# Fitting a nanobody to an acetyltransferase domain

The surface this nanobody covers combines a pocket lined with aromatic and aliphatic side chains, an acidic strand, and a hydrophobic patch beside a proline-bearing loop. It belongs to the target, an N-acetyltransferase domain-containing protein from Bacillales.

Target sequence: MITNQQLVINNLEEKLKVFTHAVSGELTKEEDFIIANTDIPTDTFNVVLPKSPNIKNAGKIRHGIDNFSHKKYPFSIWIDAQYLTEDWTKLMQEYDLEEAERNVMMKLENTLNVGQRISDQLIITNVKNNEELLKYIDVFMSLFEGTPEKDALESYFNKFSQVKLGSEVQMFIGCIDEMPVTTGLLIESKDSYGIYDVMTKETFRGKGIGSEMFQFLLNQTTDKQKPVVLQASDDGKNIYKRFGFMDVGEMVVFE

Starting binder: QVQLQESGGGLVQPGGSLRLSCAASGDIPYFHAVGWYRQAPGHQRELVAVKIGKVLEIYTESVKGRFTISRDNARKMVYLQMNSLKPEDTAVYYCNALTFSPLGADPRSGTYWGQGTQVTVSS

All structures and binding outcomes here are computed, and none is backed by experiment. Numbering runs sequentially along each chain, without an antibody scheme. Each mutant is compared with the parent sequence, the best design up to that point.

## 1. Y30W and A105I

Binder Tyr30, in CDR1, touches target Ala100, Glu101 and Glu255; Ala105, in CDR3, packs against target Ile195 and Val198. Are these swaps predicted to be affinity-enhancing, affinity-reducing or affinity-neutral?

Affinity-neutral, so the parent sequence stays. Trp30 keeps the same neighbours and Ile105 adds packing on target Tyr240, but binder Phe100 loses target Met199. Gains and losses may cancel.

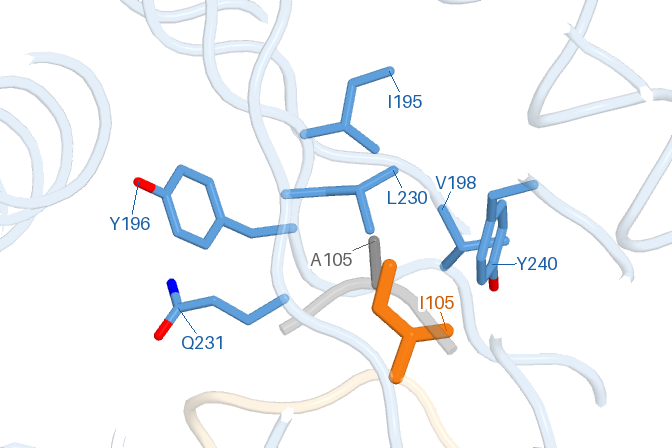
A105I near target Ile195, Val198 and Tyr240, with the old side chain gray, the new one orange and target residues blue. Throughout, dashed lines are the polar contacts of just the one model drawn; the discussion ignores those that don't recur across predictions.

## 2. F100E and S101E

In CDR3, Phe100 rests on target Phe140 and Met199, while Ser101 hydrogen-bonds to target Glu101 and Asn103. Is the mutant's predicted binding better, worse or tied?

Worse, with no reliable pose. The new carboxylates plausibly suit neither a hydrophobic surface nor an acidic neighbour.

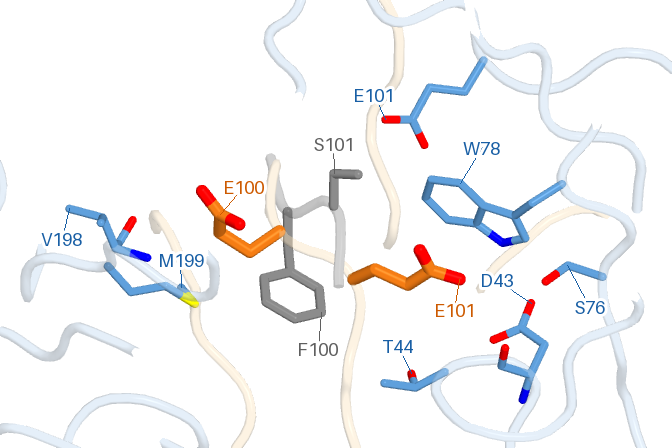
F100E and S101E, laid onto the parent's pose, near target Glu101 and Met199.

## 3. P29A and A105G

Binder Pro29, in CDR1, grazes target Ser233 and Asp235; Ala105 sits against target Ile195 and Val198. Is modelled binding lower or higher afterwards?

Lower, and the binder's placement becomes uncertain. Both swaps add flexibility and glycine removes a packing methyl, so either could be responsible.

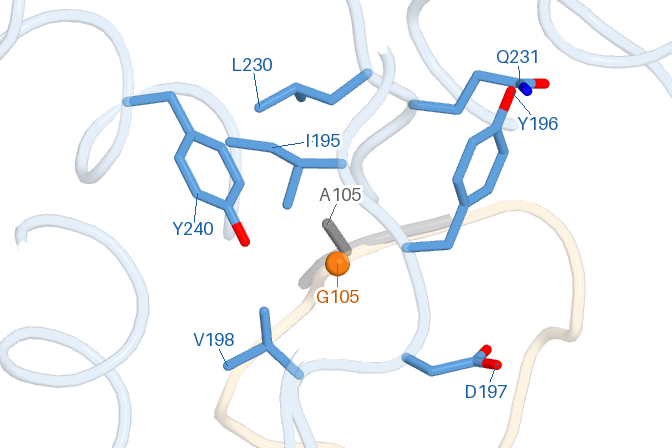
A105G near target Ile195, Val198 and Tyr240.

## 4. L103N

Binder Leu103, in CDR3, packs against target Trp78. This mutant and the parent sequence are predicted to bind about equally: true or false?

False; the mutant is predicted to bind better and becomes the parent sequence. Binder Asn103 keeps target Trp78, reaches Leu12 and hydrogen-bonds to Lys15. An amide probably suits a site with a charged amine at its edge.

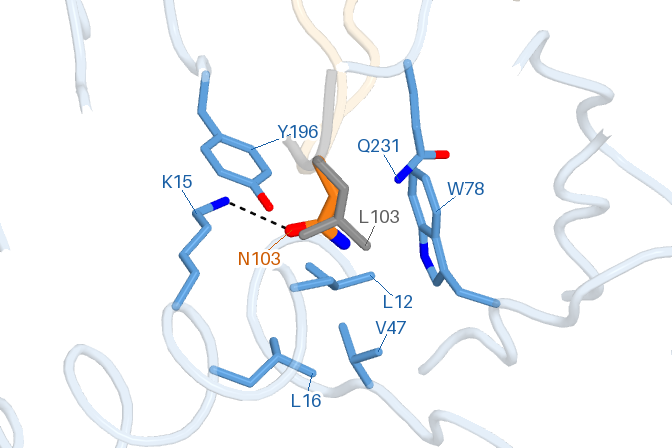
L103N near target Leu12, Lys15 and Trp78.

## 5. L56R

Binder Leu56, in CDR2, has no persistent target contact. Does this swap favour or disfavour predicted binding?

Neither, it seems, so it is not kept. Arg56 reaches target Pro74, but binder His32 and Thr111 lose hydrogen bonds, perhaps offsetting the gain.

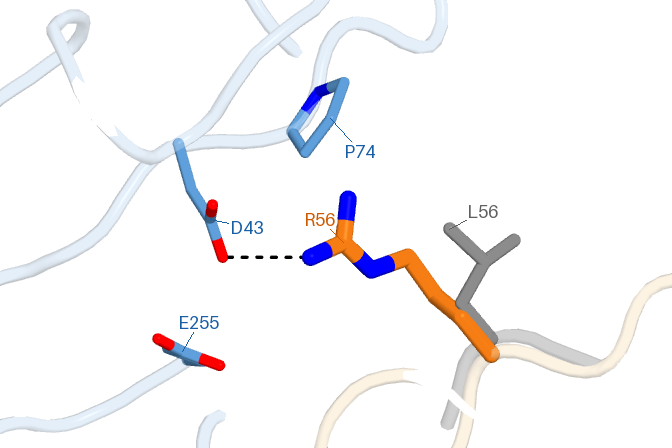
L56R near target Pro74, with the old binder laid onto the new pose.

## 6. Y30R, I58Y, P102D and A105I

Binder Tyr30 lies on the target's acidic strand, Ile58 on target Pro148, Pro102 on Thr44 and Trp78, and Ala105 on Ile195. Is the expected effect affinity-enhancing, affinity-reducing or affinity-neutral?

Affinity-reducing, with no dependable pose. Exchanging a rigid proline for a charge beside target Trp78 is one suspect, but no swap is isolated.

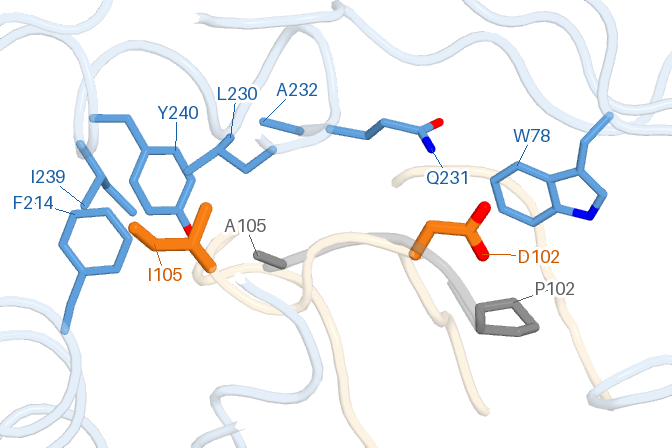
A105I and P102D, laid onto the parent's pose, near target Trp78 and Tyr240.

## 7. S109L

Binder Ser109, in CDR3, hydrogen-bonds through its backbone to target Arg205. Is predicted binding better, worse or tied?

Far better, making this the parent sequence. Leu109 packs against target Leu143 and Phe144, probably covering hydrophobic surface that serine cannot. The pose also shifts: binder Lys54 loses its salt bridge to target Asp96 and, with framework Asn73, engages target Glu98.

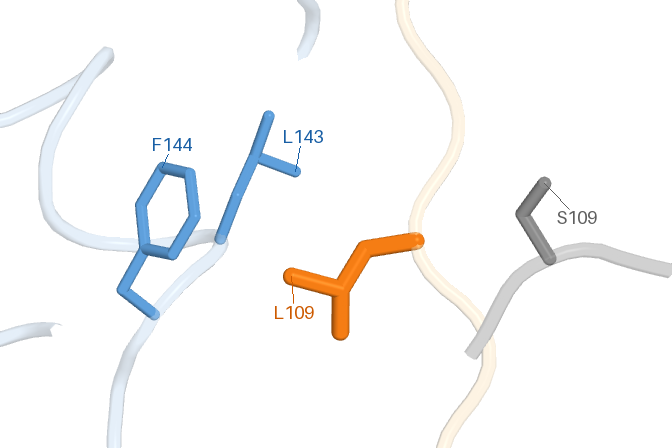
S109L near target Leu143 and Phe144, with the old binder laid onto the new pose.

## 8. V55L and T111N

Binder Val55, in CDR2, touches target Lys72; Thr111, in CDR3, has no lasting partner. Is computed binding lower or higher afterwards?

Higher, and both swaps carry forward. Leu55 spans target Ser69 and Lys72, while Asn111 brushes Thr147. Leucine's longer reach may help, though the two effects cannot be separated.

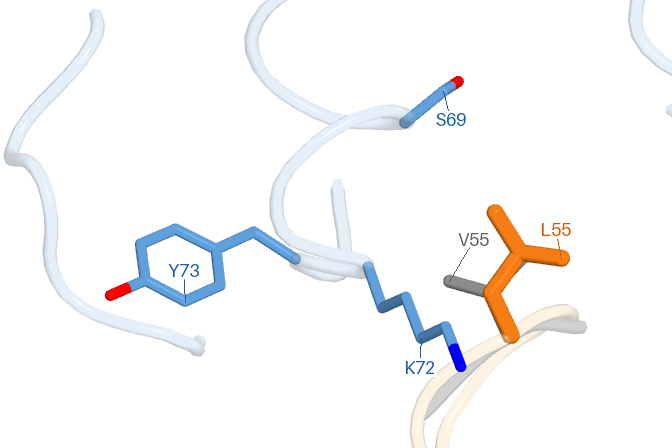
V55L near target Ser69, Lys72 and Tyr73.

## 9. F100Y

Binder Phe100 now packs against target Thr44 and Phe144. The swap leaves predicted binding about equal: true or false?

False; predicted binding is far worse. Tyr100 keeps both partners and adds target Phe140, so its own contacts do not explain the drop. Elsewhere, binder Tyr30 and His32 change partners and Ile52 loses target Pro74.

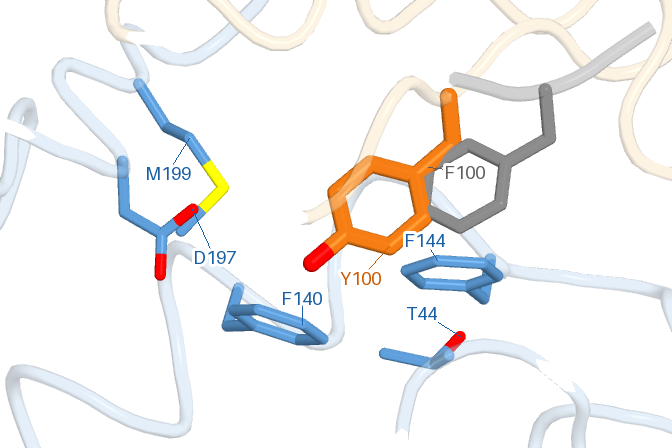
F100Y near target Thr44, Phe140 and Phe144.

## 10. Y30E, V50T, I52V and P107D

Binder Tyr30 covers target Glu98, Ala100 and Glu255. Val50 and Ile52 share target Pro148, Ile52 also touches Pro74, and Pro107 rests on target Asp197 and Met199. Do these swaps favour or disfavour modelled binding?

They strongly disfavour it, and no convincing pose emerges. Two new acids would face target acids, making repulsion a plausible contributor.

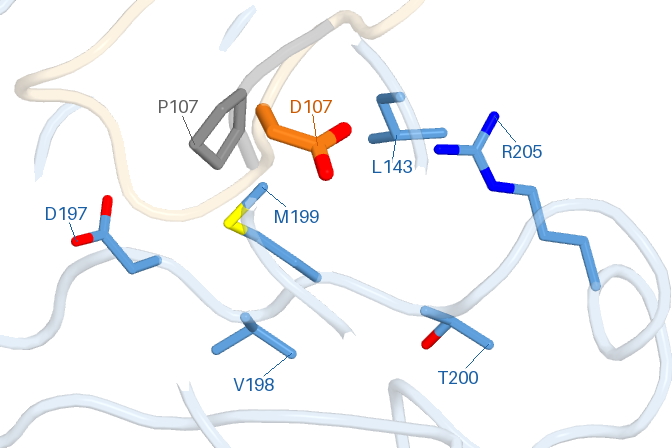
P107D near target Asp197, Val198 and Met199.

## 11. L109S

Binder Leu109 lies against target Leu143 and Phe144. Is restoring serine predicted to be affinity-enhancing, affinity-reducing or affinity-neutral?

Affinity-reducing. Ser109 keeps target Leu143 and hydrogen-bonds to Arg205, but loses Phe144. This supports the inference that hydrophobic coverage matters more here than a polar bond.

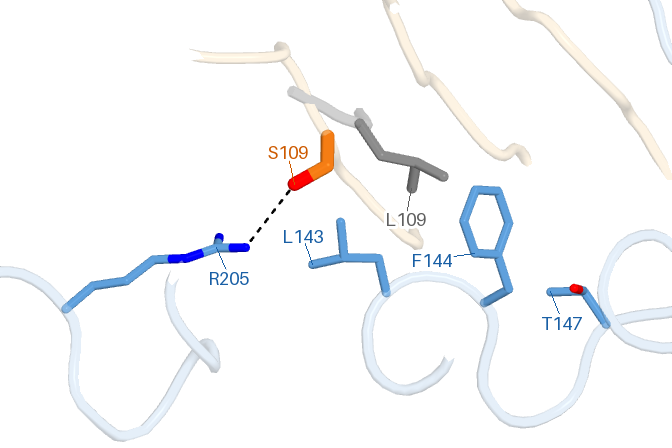
L109S near target Leu143, Phe144 and Arg205.

## 12. H32F, L55Y, F100W and A105G

Binder His32, in CDR1, hydrogen-bonds to target Asp43 and Glu255. Leu55 touches target Ser69 and Lys72, Phe100 touches Thr44 and Phe144, and Ala105 touches Ile195, Leu230 and Tyr240. Is predicted binding better, worse or tied?

Far worse, without a trustworthy pose. Phenylalanine cannot replace histidine's hydrogen bonds, larger rings may crowd, and glycine removes packing; any of these could contribute.

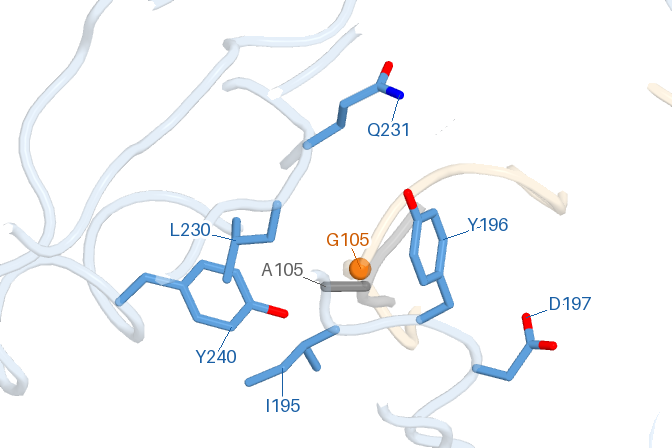
A105G near target Ile195, Leu230 and Tyr240.

## 13. L56R and L109S

Binder Leu56 now touches target Pro74, and Leu109 covers target Leu143 and Phe144. Is expected binding lower or higher afterwards?

Much lower. The pose shifts, Arg56 adds a hydrogen bond to target Pro41's backbone, Ser109 merely grazes Arg205, and binder His32 loses both acidic partners. L109S alone is unfavourable and probably explains part of this larger drop.

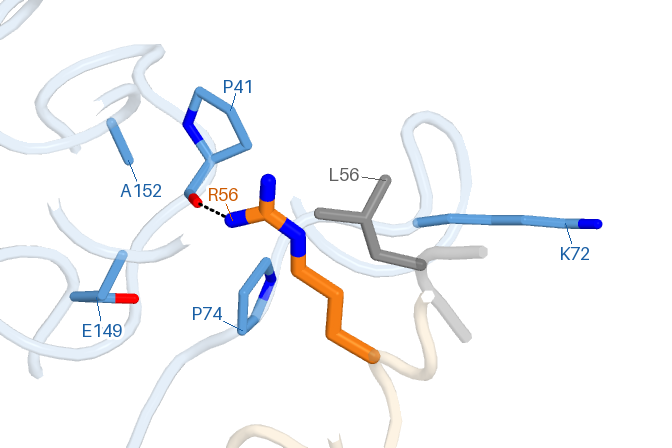
L56R near target Pro41, Lys72 and Pro74.

## 14. Y30R and G104K

Binder Tyr30 covers target Glu98, Ala100 and Glu255; Gly104, in CDR3, makes a backbone hydrogen bond with target Asp197. Mutant and parent sequence are predicted to bind about equally: true or false?

False; the mutant is predicted to bind far worse. Lys104 keeps the backbone bond and gains a salt bridge to target Glu101, but Arg30 retains only Ala100, and binder Lys54 loses target Glu98. Lost strand coverage or strain at the former glycine may outweigh the new charge pair.

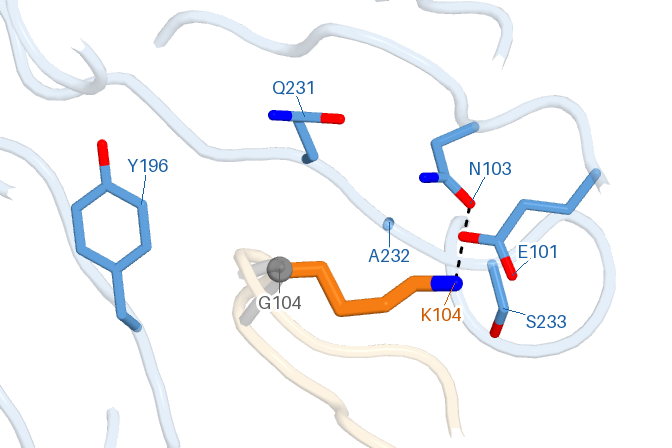
G104K near target Glu101, Asn103 and Gln231.

## 15. V50E, I52M, D106V and L109M

Binder Val50 and Ile52 share target Pro148, Ile52 also touches Pro74, Asp106 hydrogen-bonds to target Ser233, and Leu109 covers Leu143 and Phe144. Do these swaps favour or disfavour predicted binding?

Neither, apparently, so the parent sequence stays. Glu50 keeps target Pro148, Met52 moves to Glu149, Val106 loses the Ser233 bonds, and Met109 keeps Leu143. These positions seem to allow some variation, though opposing effects may be hidden.

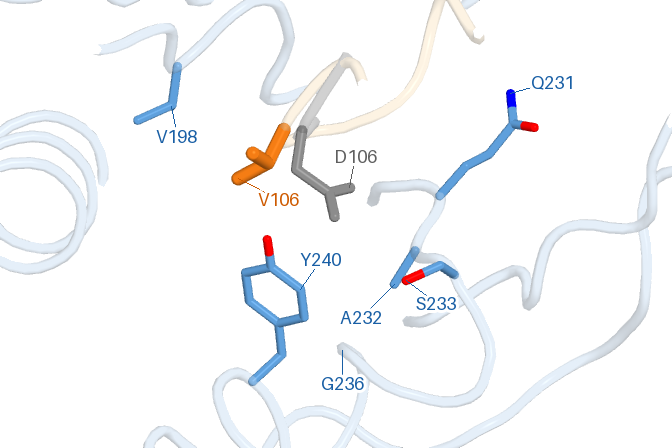
D106V near target Val198, Ser233 and Tyr240.

## 16. H32K

Binder His32 bridges target Asp43 and Glu255. Is this swap predicted to be affinity-enhancing, affinity-reducing or affinity-neutral?

Strongly affinity-reducing. Lys32 forms a salt bridge with target Asp43 and a hydrogen bond with Thr44, but abandons Glu255; binder Tyr30 and Lys54 also lose packing on target Glu98. Histidine's compact ring probably spans two acids better than a flexible lysine does.

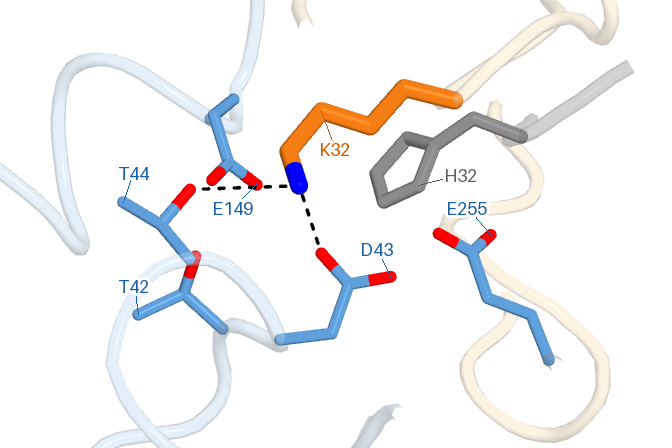
H32K near target Asp43, Thr44 and Glu255.

## 17. L56R, L98F, F100Y and D106E

Binder Leu56 touches target Pro74. In CDR3, Leu98 rests on target Thr147 and Pro148, Phe100 on Thr44 and Phe144, and Asp106 bonds to Ser233. Is predicted binding better, worse or tied?

Better, and all four swaps are kept. Phe98 spreads across target Phe144, Thr147, Pro148 and Glu149; Arg56 adds Pro41; Tyr100 keeps its neighbours; Glu106 makes only slight contact. The broader ring at 98 may help, but no swap can claim the credit. F100Y, harmful alone, evidently depends on context.

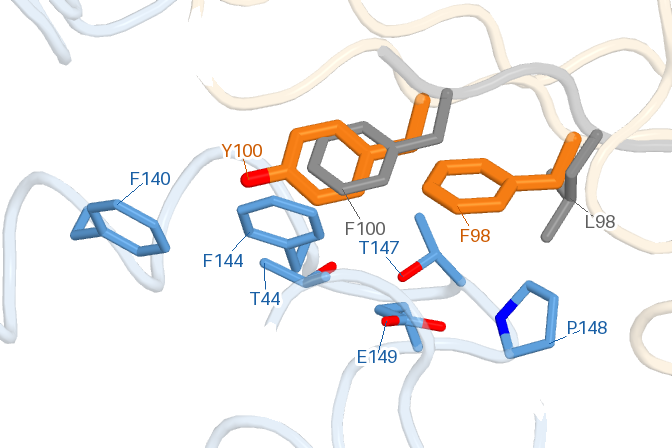
F100Y and L98F near target Thr44, Phe144 and Pro148.

## What this target wants from a binder

Mutant 17 is the best overall, with a confidently modelled interface and far better predicted binding than the start. It carries V55L, L56R, L98F, F100Y, L103N, D106E, S109L and T111N.

Final binder: QVQLQESGGGLVQPGGSLRLSCAASGDIPYFHAVGWYRQAPGHQRELVAVKIGKLREIYTESVKGRFTISRDNARKMVYLQMNSLKPEDTAVYYCNAFTYSPNGAEPRLGNYWGQGTQVTVSS

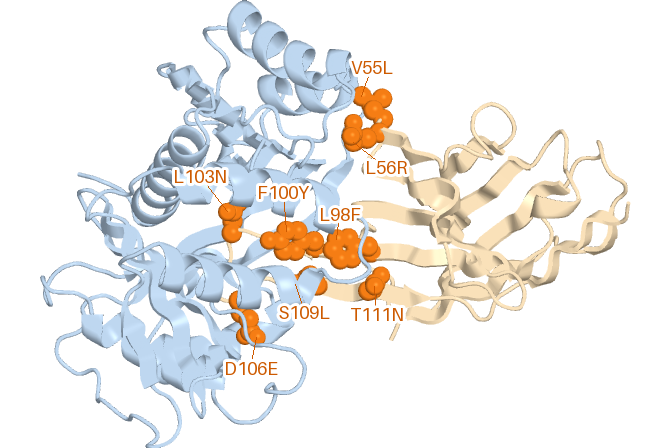
The final complex, with the target pale blue, the binder pale orange and side chains differing from the start as orange spheres.

The predictions favour a CDR3 that covers hydrophobic surface while pairing its backbone with the target. The clearest single-swap gains are leucine at binder 109, against target Leu143 and Phe144, and asparagine at 103, between target Trp78 and Lys15. The best design also has aromatic rings at binder 98 and 100 and retains Pro102, Gly104, Ala105 and Pro107, with 104 and 105 supplying backbone hydrogen bonds.

Outside CDR3, the models favour an aromatic at binder 30 on the acidic strand, histidine at 32 between target acids, Lys54 near target Glu98, and leucine at 55 against target Ser69 and Lys72. Binder positions 50, 52, 56 and 106 appear more adaptable.

The predictions argue against serine at 109, lysine at 32, and tyrosine at 100 as a lone swap. Glycine at 105 and new charges at 30, 100, 101, 102, 104 or 107 also fare poorly, though only combinations test them. An extra salt bridge alone is no reason to expect tighter binding.